The target is a filamentous hemagglutinin N-terminal domain-containing protein from Arcobacteraceae.

Target sequence: MFFNHEYKNQFRILKGGLVSLVVASNLYGAPTGGTVVSGTATINQNGNTTNINQSSNKAIINWQDFSIKSNETVNFNQPNANSITLNRVIGNEKSIIDGALNANGQVWLVNSNGVLFGKNAKVNTAGI

Starting minibinder sequence: MAVYPFGGIILVIRMELPEDVEGVKYIKKEDFIELLKKNFSDETLKENGLTEEQLDEEFPPIQ

Predicted complex (target, then binder):
Amino acid sequence: MFFNHEYKNQFRILKGGLVSLVVASNLYGAPTGGTVVSGTATINQNGNTTNINQSSNKAIINWQDFSIKSNETVNFNQPNANSITLNRVIGNEKSIIDGALNANGQVWLVNSNGVLFGKNAKVNTAGI
Amino acid sequence: MAVYPFGGIILVIRMELPEDVEGVKYIKKEDFIELLKKNFSDETLKENGLTEEQLDEEFPPIQ
Repeated sequence: MFFNHEYKNQFRILKGGLVSLVVASNLYGAPTGGTVVSGTATINQNGNTTNINQSSNKAIINWQDFSIKSNETVNFNQPNANSITLNRVIGNEKSIIDGALNANGQVWLVNSNGVLFGKNAKVNTAGI
Repeated sequence: MAVYPFGGIILVIRMELPEDVEGVKYIKKEDFIELLKKNFSDETLKENGLTEEQLDEEFPPIQ
């Protein structure tokens, strides 16, 4: 999506030499487009907080993008400290982690576009 | 004082980060592939595009 000021009617990826309607998702920093592709988990967003509630010991979630703005929080609630959530970004955006990421197990983030932790990143490993 | 290390592992092939981001571990692609094979079945990895061959394409080797 590529446009200038608002979503969808605002942003665009123009491809193939033809007219394309594109809206950039960079207006929203929270992780978007999450799909659980292995294991069992739910994804709930409420305001600036994203809660991933995982009931399986291991899960894989594909995302369109995975970034956390400085005022946002992402919580992984996992069955135990040895649980794994593999988060794979399949979209074209870099992951910028500049907010809070909380987990009680392992969180793996894979993004071939790059992962950057900003100075405001708060990776919280306190036992929940 | 209780220290609760982040149990999560963040795979980053290219890293640029503040020095004091606690709870984040950076691992090489080769080590990540080993972790994948240890924790997920080959069938699951294949179905989700996470085989060694696919990761080598997604994260090209450094010369």

Every structure and binding outcome here is computed by a model, and none has been measured in an assay.

Round 1 places Phe6→Lys and Glu16→Phe in the starting binder, and predicted binding stays about where it was. Position 6, in the first strand, grazes the target's Thr125 before and Ala81 after. Loop position 16 trades faint contact with the target's Leu116 and Phe117 for faint contact with Val115. Neither old side chain seems to have much to lose. Changes are carried forward only when they improve the prediction, so the starting binder remains the best design so far.

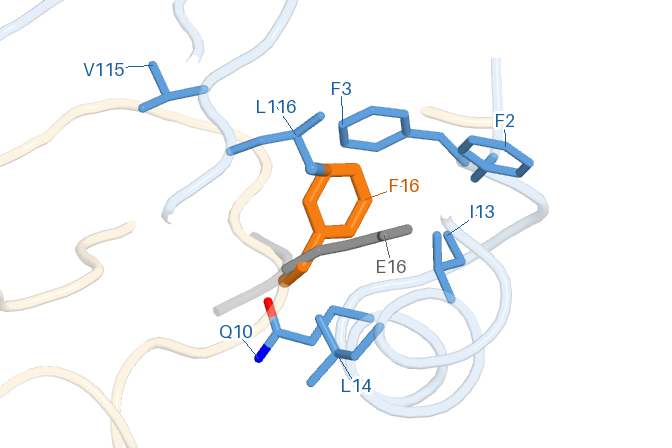
Glu16→Phe near the target's Val115 and Leu116, with the old side chain gray, the new one orange and target residues blue. Only one of the repeated predictions is pictured each time, with dashes for its possible hydrogen bonds; only those that persist from model to model count as bonds in the text.

In round 2, upon Asn48→Arg, Leu50→Arg and Glu58→Gln, the complex is predicted to form far less readily. All three original residues engage the target's Arg88: Asn48 through a backbone hydrogen bond, Leu50 by packing and Glu58 through a salt bridge. The variant cannot be placed reliably, so its contacts are unknown. Removing a negative charge and adding positive ones beside an arginine plausibly causes repulsion.

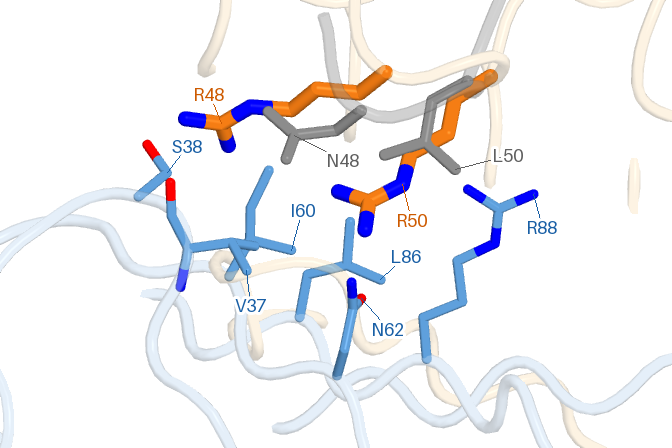
Asn48→Arg and Leu50→Arg laid onto the earlier pose, near the target's Ile60, Leu86 and Arg88.

Round 3 sets the Phe6→Leu, Leu35→Phe variant against the best design so far, and their computed binding is essentially indistinguishable. Leu6 finds no steady partner. In the first helix, Phe35 keeps the target's Trp108 and also reaches Ile84, but the binder's Leu36 loses Trp108 and its Asn39 loses both. The larger ring may simply take over its neighbors' work.

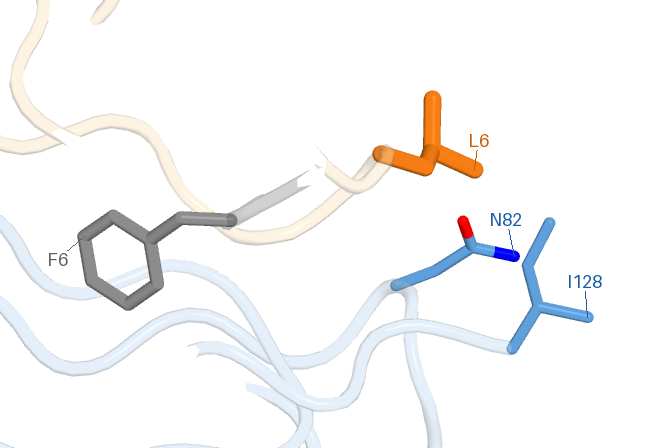
Phe6→Leu with the target's Asn82 and Ile128.

The round 4 mutant, Pro5→Ile with Phe6→Tyr, is expected to bind more avidly and becomes the best design so far. Both first-strand positions previously only brushed the target's Thr125. In a shifted pose, Ile5 rests against the target's Ile128 and Tyr6 against Phe117. The binder's Gly8 and Val12 gain backbone hydrogen bonds to Thr125 and Leu109, respectively, while its Val21 and Val24 leave Phe117. Isoleucine suits a strand better than proline, which may help seat the hairpin, but the two changes cannot be credited separately.

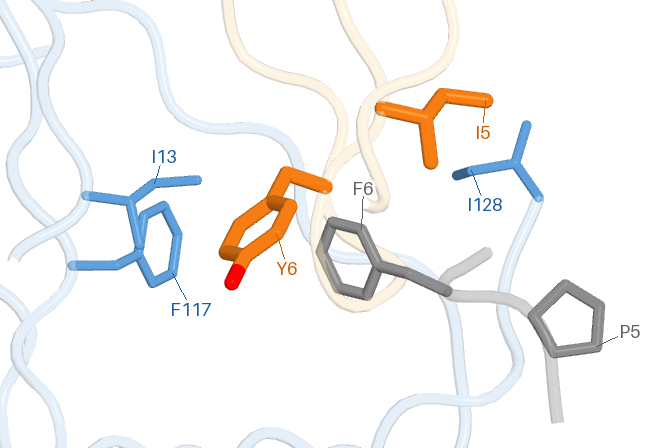
Pro5→Ile and Phe6→Tyr with the target's Phe117 and Ile128.

Round 5 puts Met15→Leu and Glu58→Ile into this design, shifting predicted binding unfavorably. Loop position 15 goes from no steady contact to a graze of the target's Phe117. In the third helix, Ile58 cannot make glutamate's salt bridge and scarcely meets the target's Arg88 or Ser112. The lost charge pair is the likelier cause.

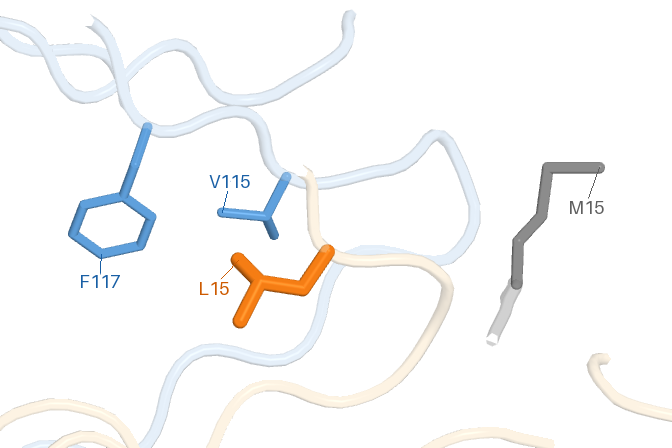
Met15→Leu near the target's Val115 and Phe117.

With Ile5→Leu, Ile10→Met and Leu35→Pro in round 6, the modelled complex forms less readily. Positions 5 and 10 both let go of the target's Ile128, although Met10, in the second strand, keeps the backbone hydrogen bonds to Val107 and Leu109. Pro35 still touches the target's Trp108, but proline tends to disrupt a helix. Looser packing and helix strain could each contribute.

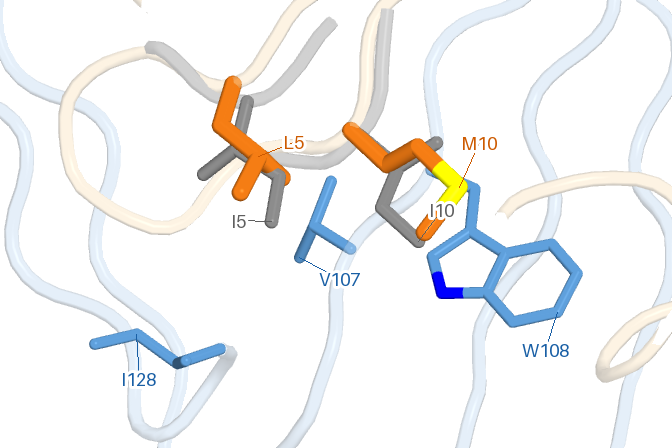
Ile5→Leu and Ile10→Met with the target's Val107, Trp108 and Ile128.

Round 7 compares the Tyr6→Glu, Ile13→Leu variant with the best design so far, and its predicted binding is far inferior. Glu6 gives up the target's Phe117, a poor partner for a carboxylate. Leu13, in the second strand, loses isoleucine's contacts with the target's Gly114 and Val115. The pose shifts, and Ile5 also comes away from the target's Ile128, so the damage extends beyond the changed positions.

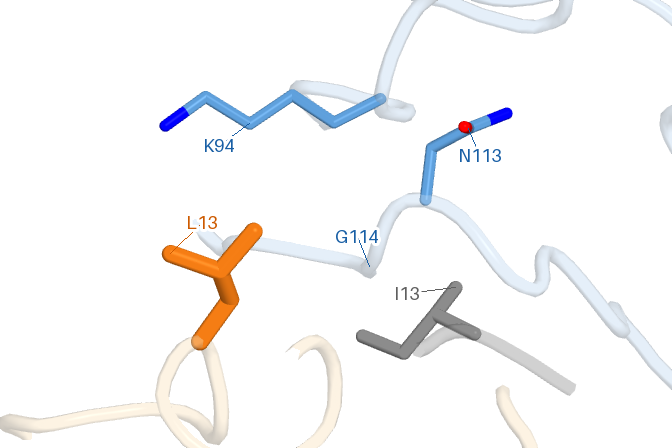
Ile13→Leu near the target's Asn113 and Gly114.

The Tyr6→Lys, Leu11→Tyr, Phe59→Asn mutant of round 8 is expected to bind far less avidly. Lys6 leaves the target's Phe117 as the pose shifts. Leu11, in the second strand, lay against the target's Leu109, Val115 and Phe117, whereas tyrosine only skims Leu109. In a loop near the binder's end, Asn59 loses phenylalanine's hold on the target's Val110, Asn111 and Ser112. Lys6 was tolerated in round 1, but before position 6 had a firm partner to lose.

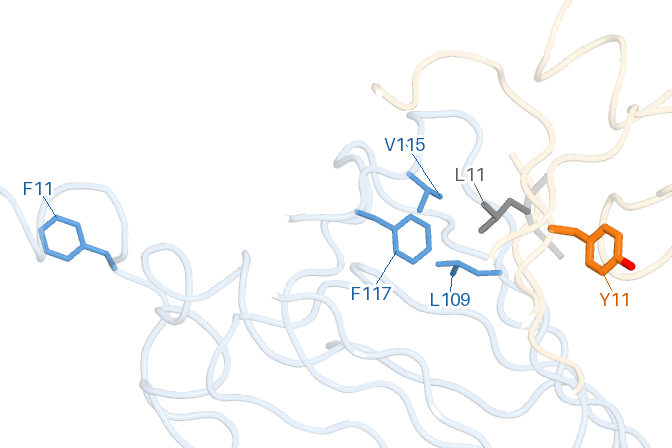
Leu11→Tyr with the target's Leu109, Val115 and Phe117.

In round 9, Ile10→Tyr and Leu36→Val move computed binding sharply in the unfavorable direction. Val36, in the first helix, retains the target's Trp108. Tyr10, however, loses the backbone hydrogen bonds to the target's Val107 and Leu109, along with packing against Trp108 and Ile128, and the binder shifts. A bulky ring probably keeps the strands from pairing: side chains can govern whether backbones meet.

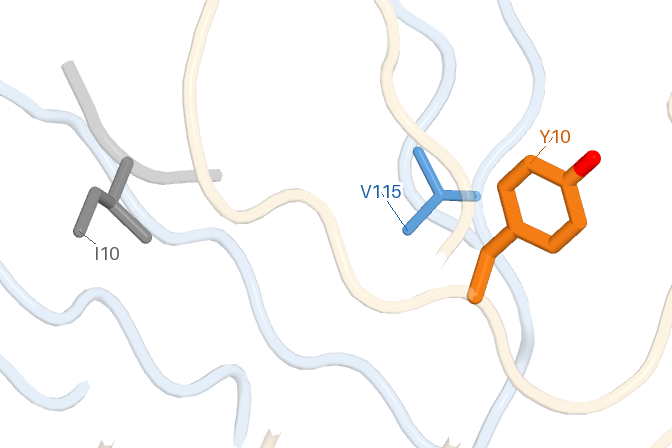
Ile10→Tyr with the target's Val115.

Upon Leu35→Val, Phe40→Met and Gly49→Asp in round 10, the complex is predicted to form much less readily. Val35 still meets the target's Trp108, and Asp49 keeps the backbone hydrogen bond to Arg88. The visible loss is at loop position 40, where phenylalanine spans the target's Lys58, Ile60 and Leu86 but methionine reaches only Ile60. A broad ring seems to suit this surface, though losing glycine's flexibility at 49 could matter too.

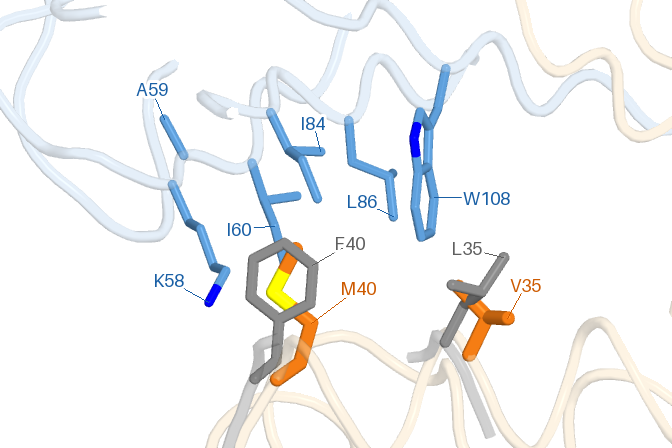
Leu35→Val and Phe40→Met with the target's Lys58, Ile60, Leu86 and Trp108.

Round 11 tries the Ile5→Tyr, Gly8→Gln, Glu58→Trp variant, whose modelled binding falls far below that of the best design so far. The pose shifts, Tyr5 loses the target's Ile128, and Gln8 loses the backbone hydrogen bond to Thr125. Position 8 lies in the turn between the strands, where glycine can adopt angles that other residues resist. Trp58 lies against the target's Arg88 and Ser112 but offers no salt bridge.

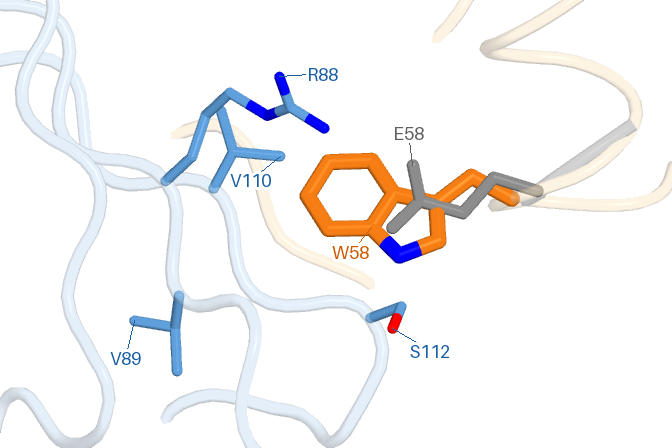
Glu58→Trp with the target's Arg88 and Ser112.

The Gly7→Phe, Met15→Phe mutant in round 12 should, by prediction, bind much less avidly. Gly7 only grazed the target's Val123 and Thr125, while Phe7 settles against Gln106. Position 15 has no steady partner either way. The binder moves, pulling its Ile5, Tyr6 and Ile9 off the target's Ile128, Phe117 and Leu101, respectively. The new contact apparently comes at the cost of the turn's placement.

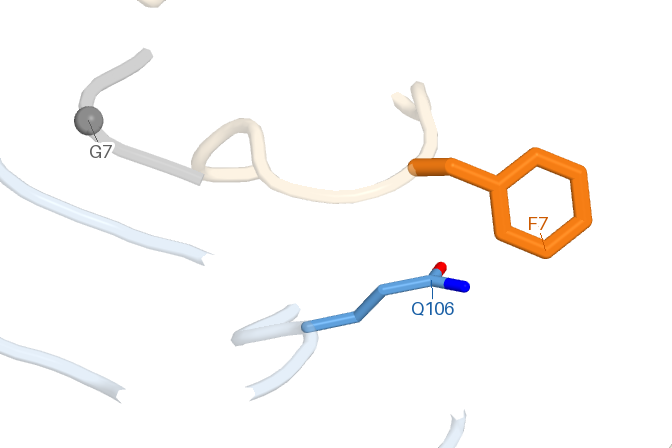
Gly7→Phe beside the target's Gln106.

Round 13 introduces Ile5→Pro, Leu11→Phe and Met15→Lys, with a large unfavorable shift in predicted binding. Restoring proline forfeits the target's Ile128, and Lys15 finds no steady contact. Phe11 keeps leucine's partners on the target, Leu109, Val115 and Phe117, yet the pose shifts, Tyr6 leaves Phe117, and Val12 loses its backbone pairing with Leu109. Either the proline or the larger ring could be unseating the hairpin.

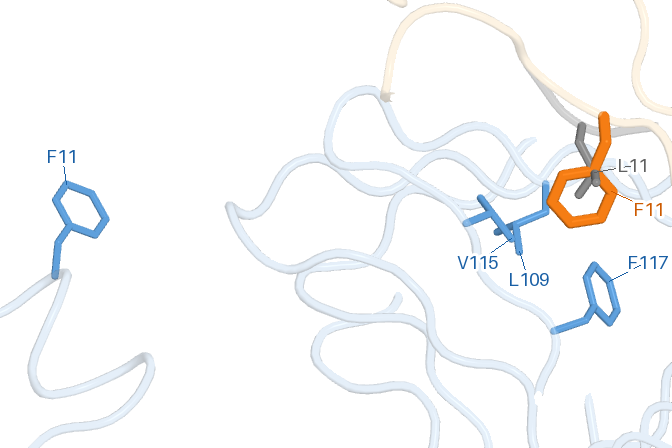
Leu11→Phe with the target's Leu109, Val115 and Phe117.

In round 14, with Leu11→Thr, Glu16→Tyr and Asn48→Asp, the computed complex forms far less readily. Asp48, in the second helix, preserves asparagine's contacts with the target's Ile60 and Arg88, and Tyr16 merely brushes Leu116. Thr11 holds the target's Leu109 but loses Val115 and Phe117, and the pose shifts. Threonine is probably too small and polar to fill this hydrophobic site.

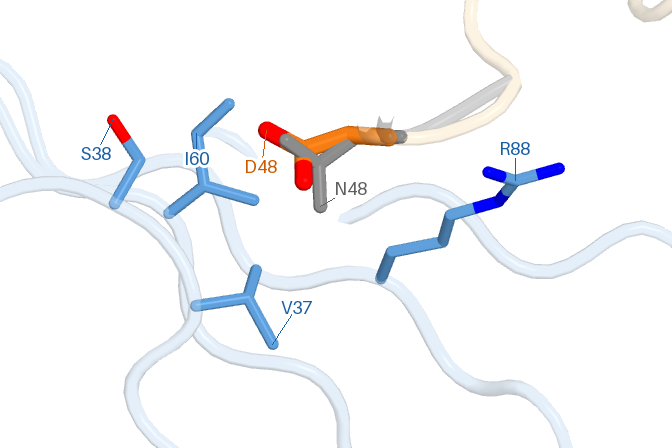
Asn48→Asp with the target's Ile60 and Arg88.

When the Ile10→Gln, Thr44→Glu variant is set against the best design so far in round 15, its predicted binding is much inferior. Glu44, in the second helix, turns a light touch on the target's Ser38 into a hydrogen bond. But Gln10 loses all steady contact, including the strand pairing, and the binder shifts. A peripheral hydrogen bond seems unable to repay putting a polar side chain among the target's hydrophobic residues.

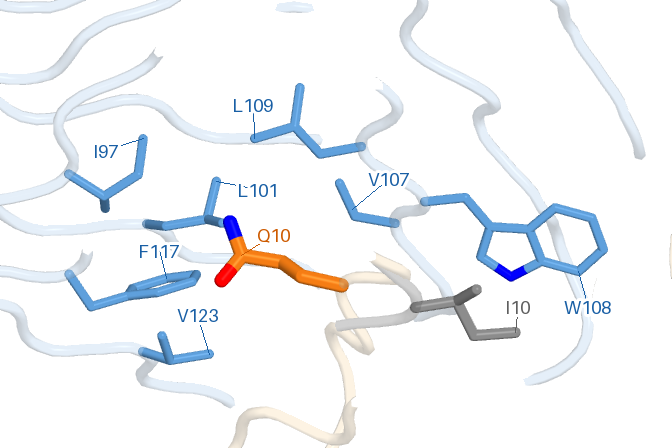
Ile10→Gln with the target's Val107, Trp108 and Leu109.

Round 16's mutant, Ile13→Ser with Arg14→Lys and Met15→Asp, is expected to bind far more avidly and becomes the best design so far. Where Ile13 leaned on the target's Gly114 and Val115, Ser13 keeps Val115 and hydrogen bonds to its backbone. In the following loop, Lys14 retains arginine's contact with the target's Ser112 and adds Asn113. Asp15, like methionine, has no steady partner. A small hydroxyl that satisfies a backbone group is a plausible source of the gain, although no change is tested alone.

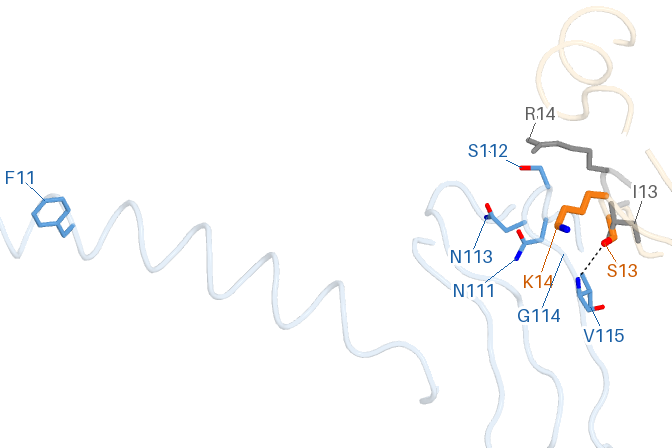
Ile13→Ser and Arg14→Lys with the target's Ser112, Asn113, Gly114 and Val115.

Placed in this design in round 17, Ser13→Val and Phe32→Leu shift modelled binding very unfavorably. Leu32, in the first helix, still contacts the target's Trp108. Val13 touches the target's Gly114 and Val115, as isoleucine did, but cannot make serine's hydrogen bond, and Lys14 slips from Asn113. This supports a role for the hydroxyl, though the lost ring at 32 may share the responsibility.

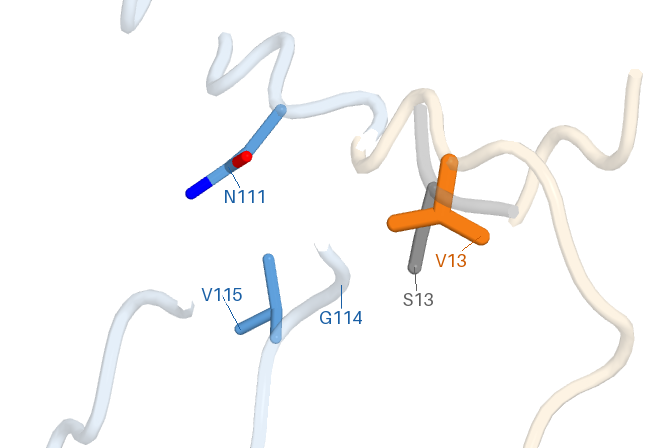
Ser13→Val with the target's Asn111, Gly114 and Val115.

Upon Ser13→Asp and Leu36→Phe in round 18, the complex is expected to form much less readily. The binder adopts a different pose, in which Phe36 reaches the target's Leu86 as well as Trp108, while Asp13 loses Val115 and has no steady contact. Polarity alone appears insufficient at 13, perhaps because a charge is costly to bury, but the larger ring at 36 could also displace the binder.

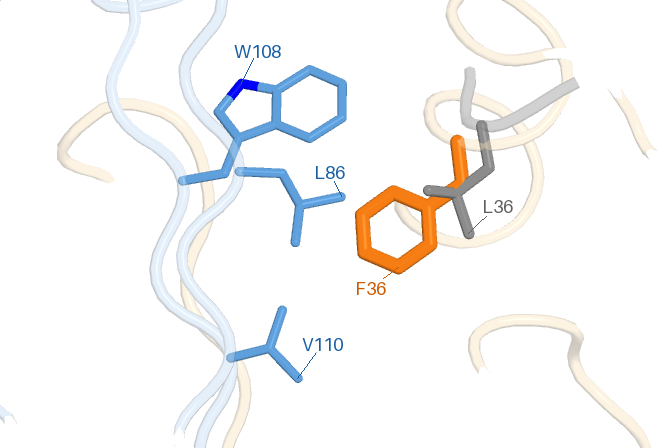
Leu36→Phe with the target's Leu86, Trp108 and Val110.

Round 19 weighs the Ile5→Leu, Ile9→Phe, Leu36→Asp variant against the best design so far, and its predicted binding is far inferior. Leu5 keeps the target's Ile128 this time. In the second strand, Phe9 adds the target's Leu109 and Phe117 to isoleucine's Leu101, Val107 and Val123. Asp36, though, hardly engages the target's Trp108. A charge on the helix's hydrophobic face is a likely cost, and the ring at 9 may crowd its site despite touching more of it.

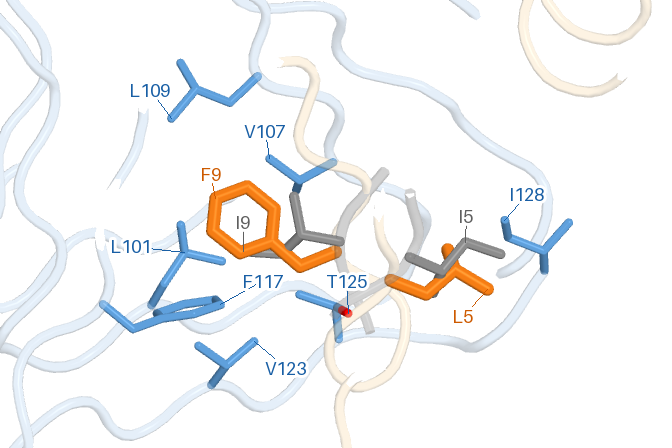
Ile5→Leu and Ile9→Phe with the target's Leu101, Val107, Phe117, Val123 and Ile128.

The best design overall comes from round 16 and carries Pro5→Ile, Phe6→Tyr, Ile13→Ser, Arg14→Lys and Met15→Asp. It is predicted to bind far better than the starting binder, with a confidently modelled interface.

Final sequence: MAVYIYGGIILVSKDELPEDVEGVKYIKKEDFIELLKKNFSDETLKENGLTEEQLDEEFPPIQ

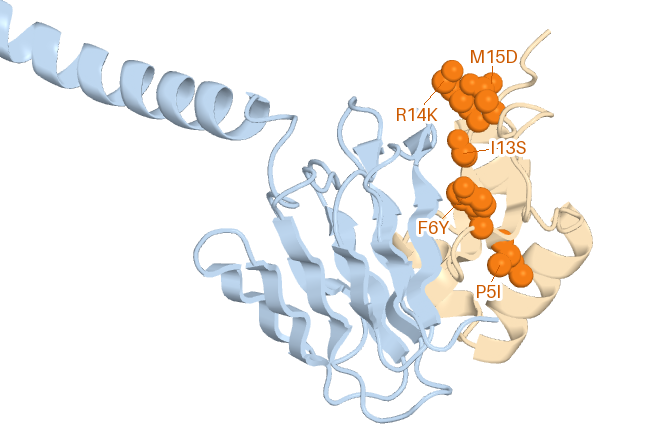
The whole final complex, with the target pale blue, the binder pale orange and side chains that differ from the start as orange spheres.

The predictions favor a binder whose second strand pairs with the target's, through backbone hydrogen bonds from Ile10 and Val12 to the target's Val107, Leu109 and Asn111. Medium-sized aliphatic side chains at 9, 10 and 11 suit the surrounding hydrophobic surface. The hairpin does best with Ile5 against the target's Ile128, Tyr6 against Phe117 and glycines in the turn. At the strand's end, the favored combination is a small, neutral hydroxyl at 13 for the backbone of the target's Val115, and Lys14 beside Ser112 and Asn113.

Elsewhere, the predictions favor hydrophobic residues at binder positions 32, 35 and 36 around the target's Trp108, an aromatic ring at 40 across Lys58, Ile60 and Leu86, and another at 59 against Val110, Asn111 and Ser112. The target's Arg88 is best met by Glu58 and the backbone of binder residues 48 and 49.

The predictions disfavor positive charge near the target's Arg88, bulky or polar replacements at binder positions 9 to 11, side chains on the turn glycines, and proline or charge on the first helix's binding face. Because the changes come in groups, each of these preferences is an inference. Across the rounds, an added contact counts for little when strand pairing or established packing is lost with it.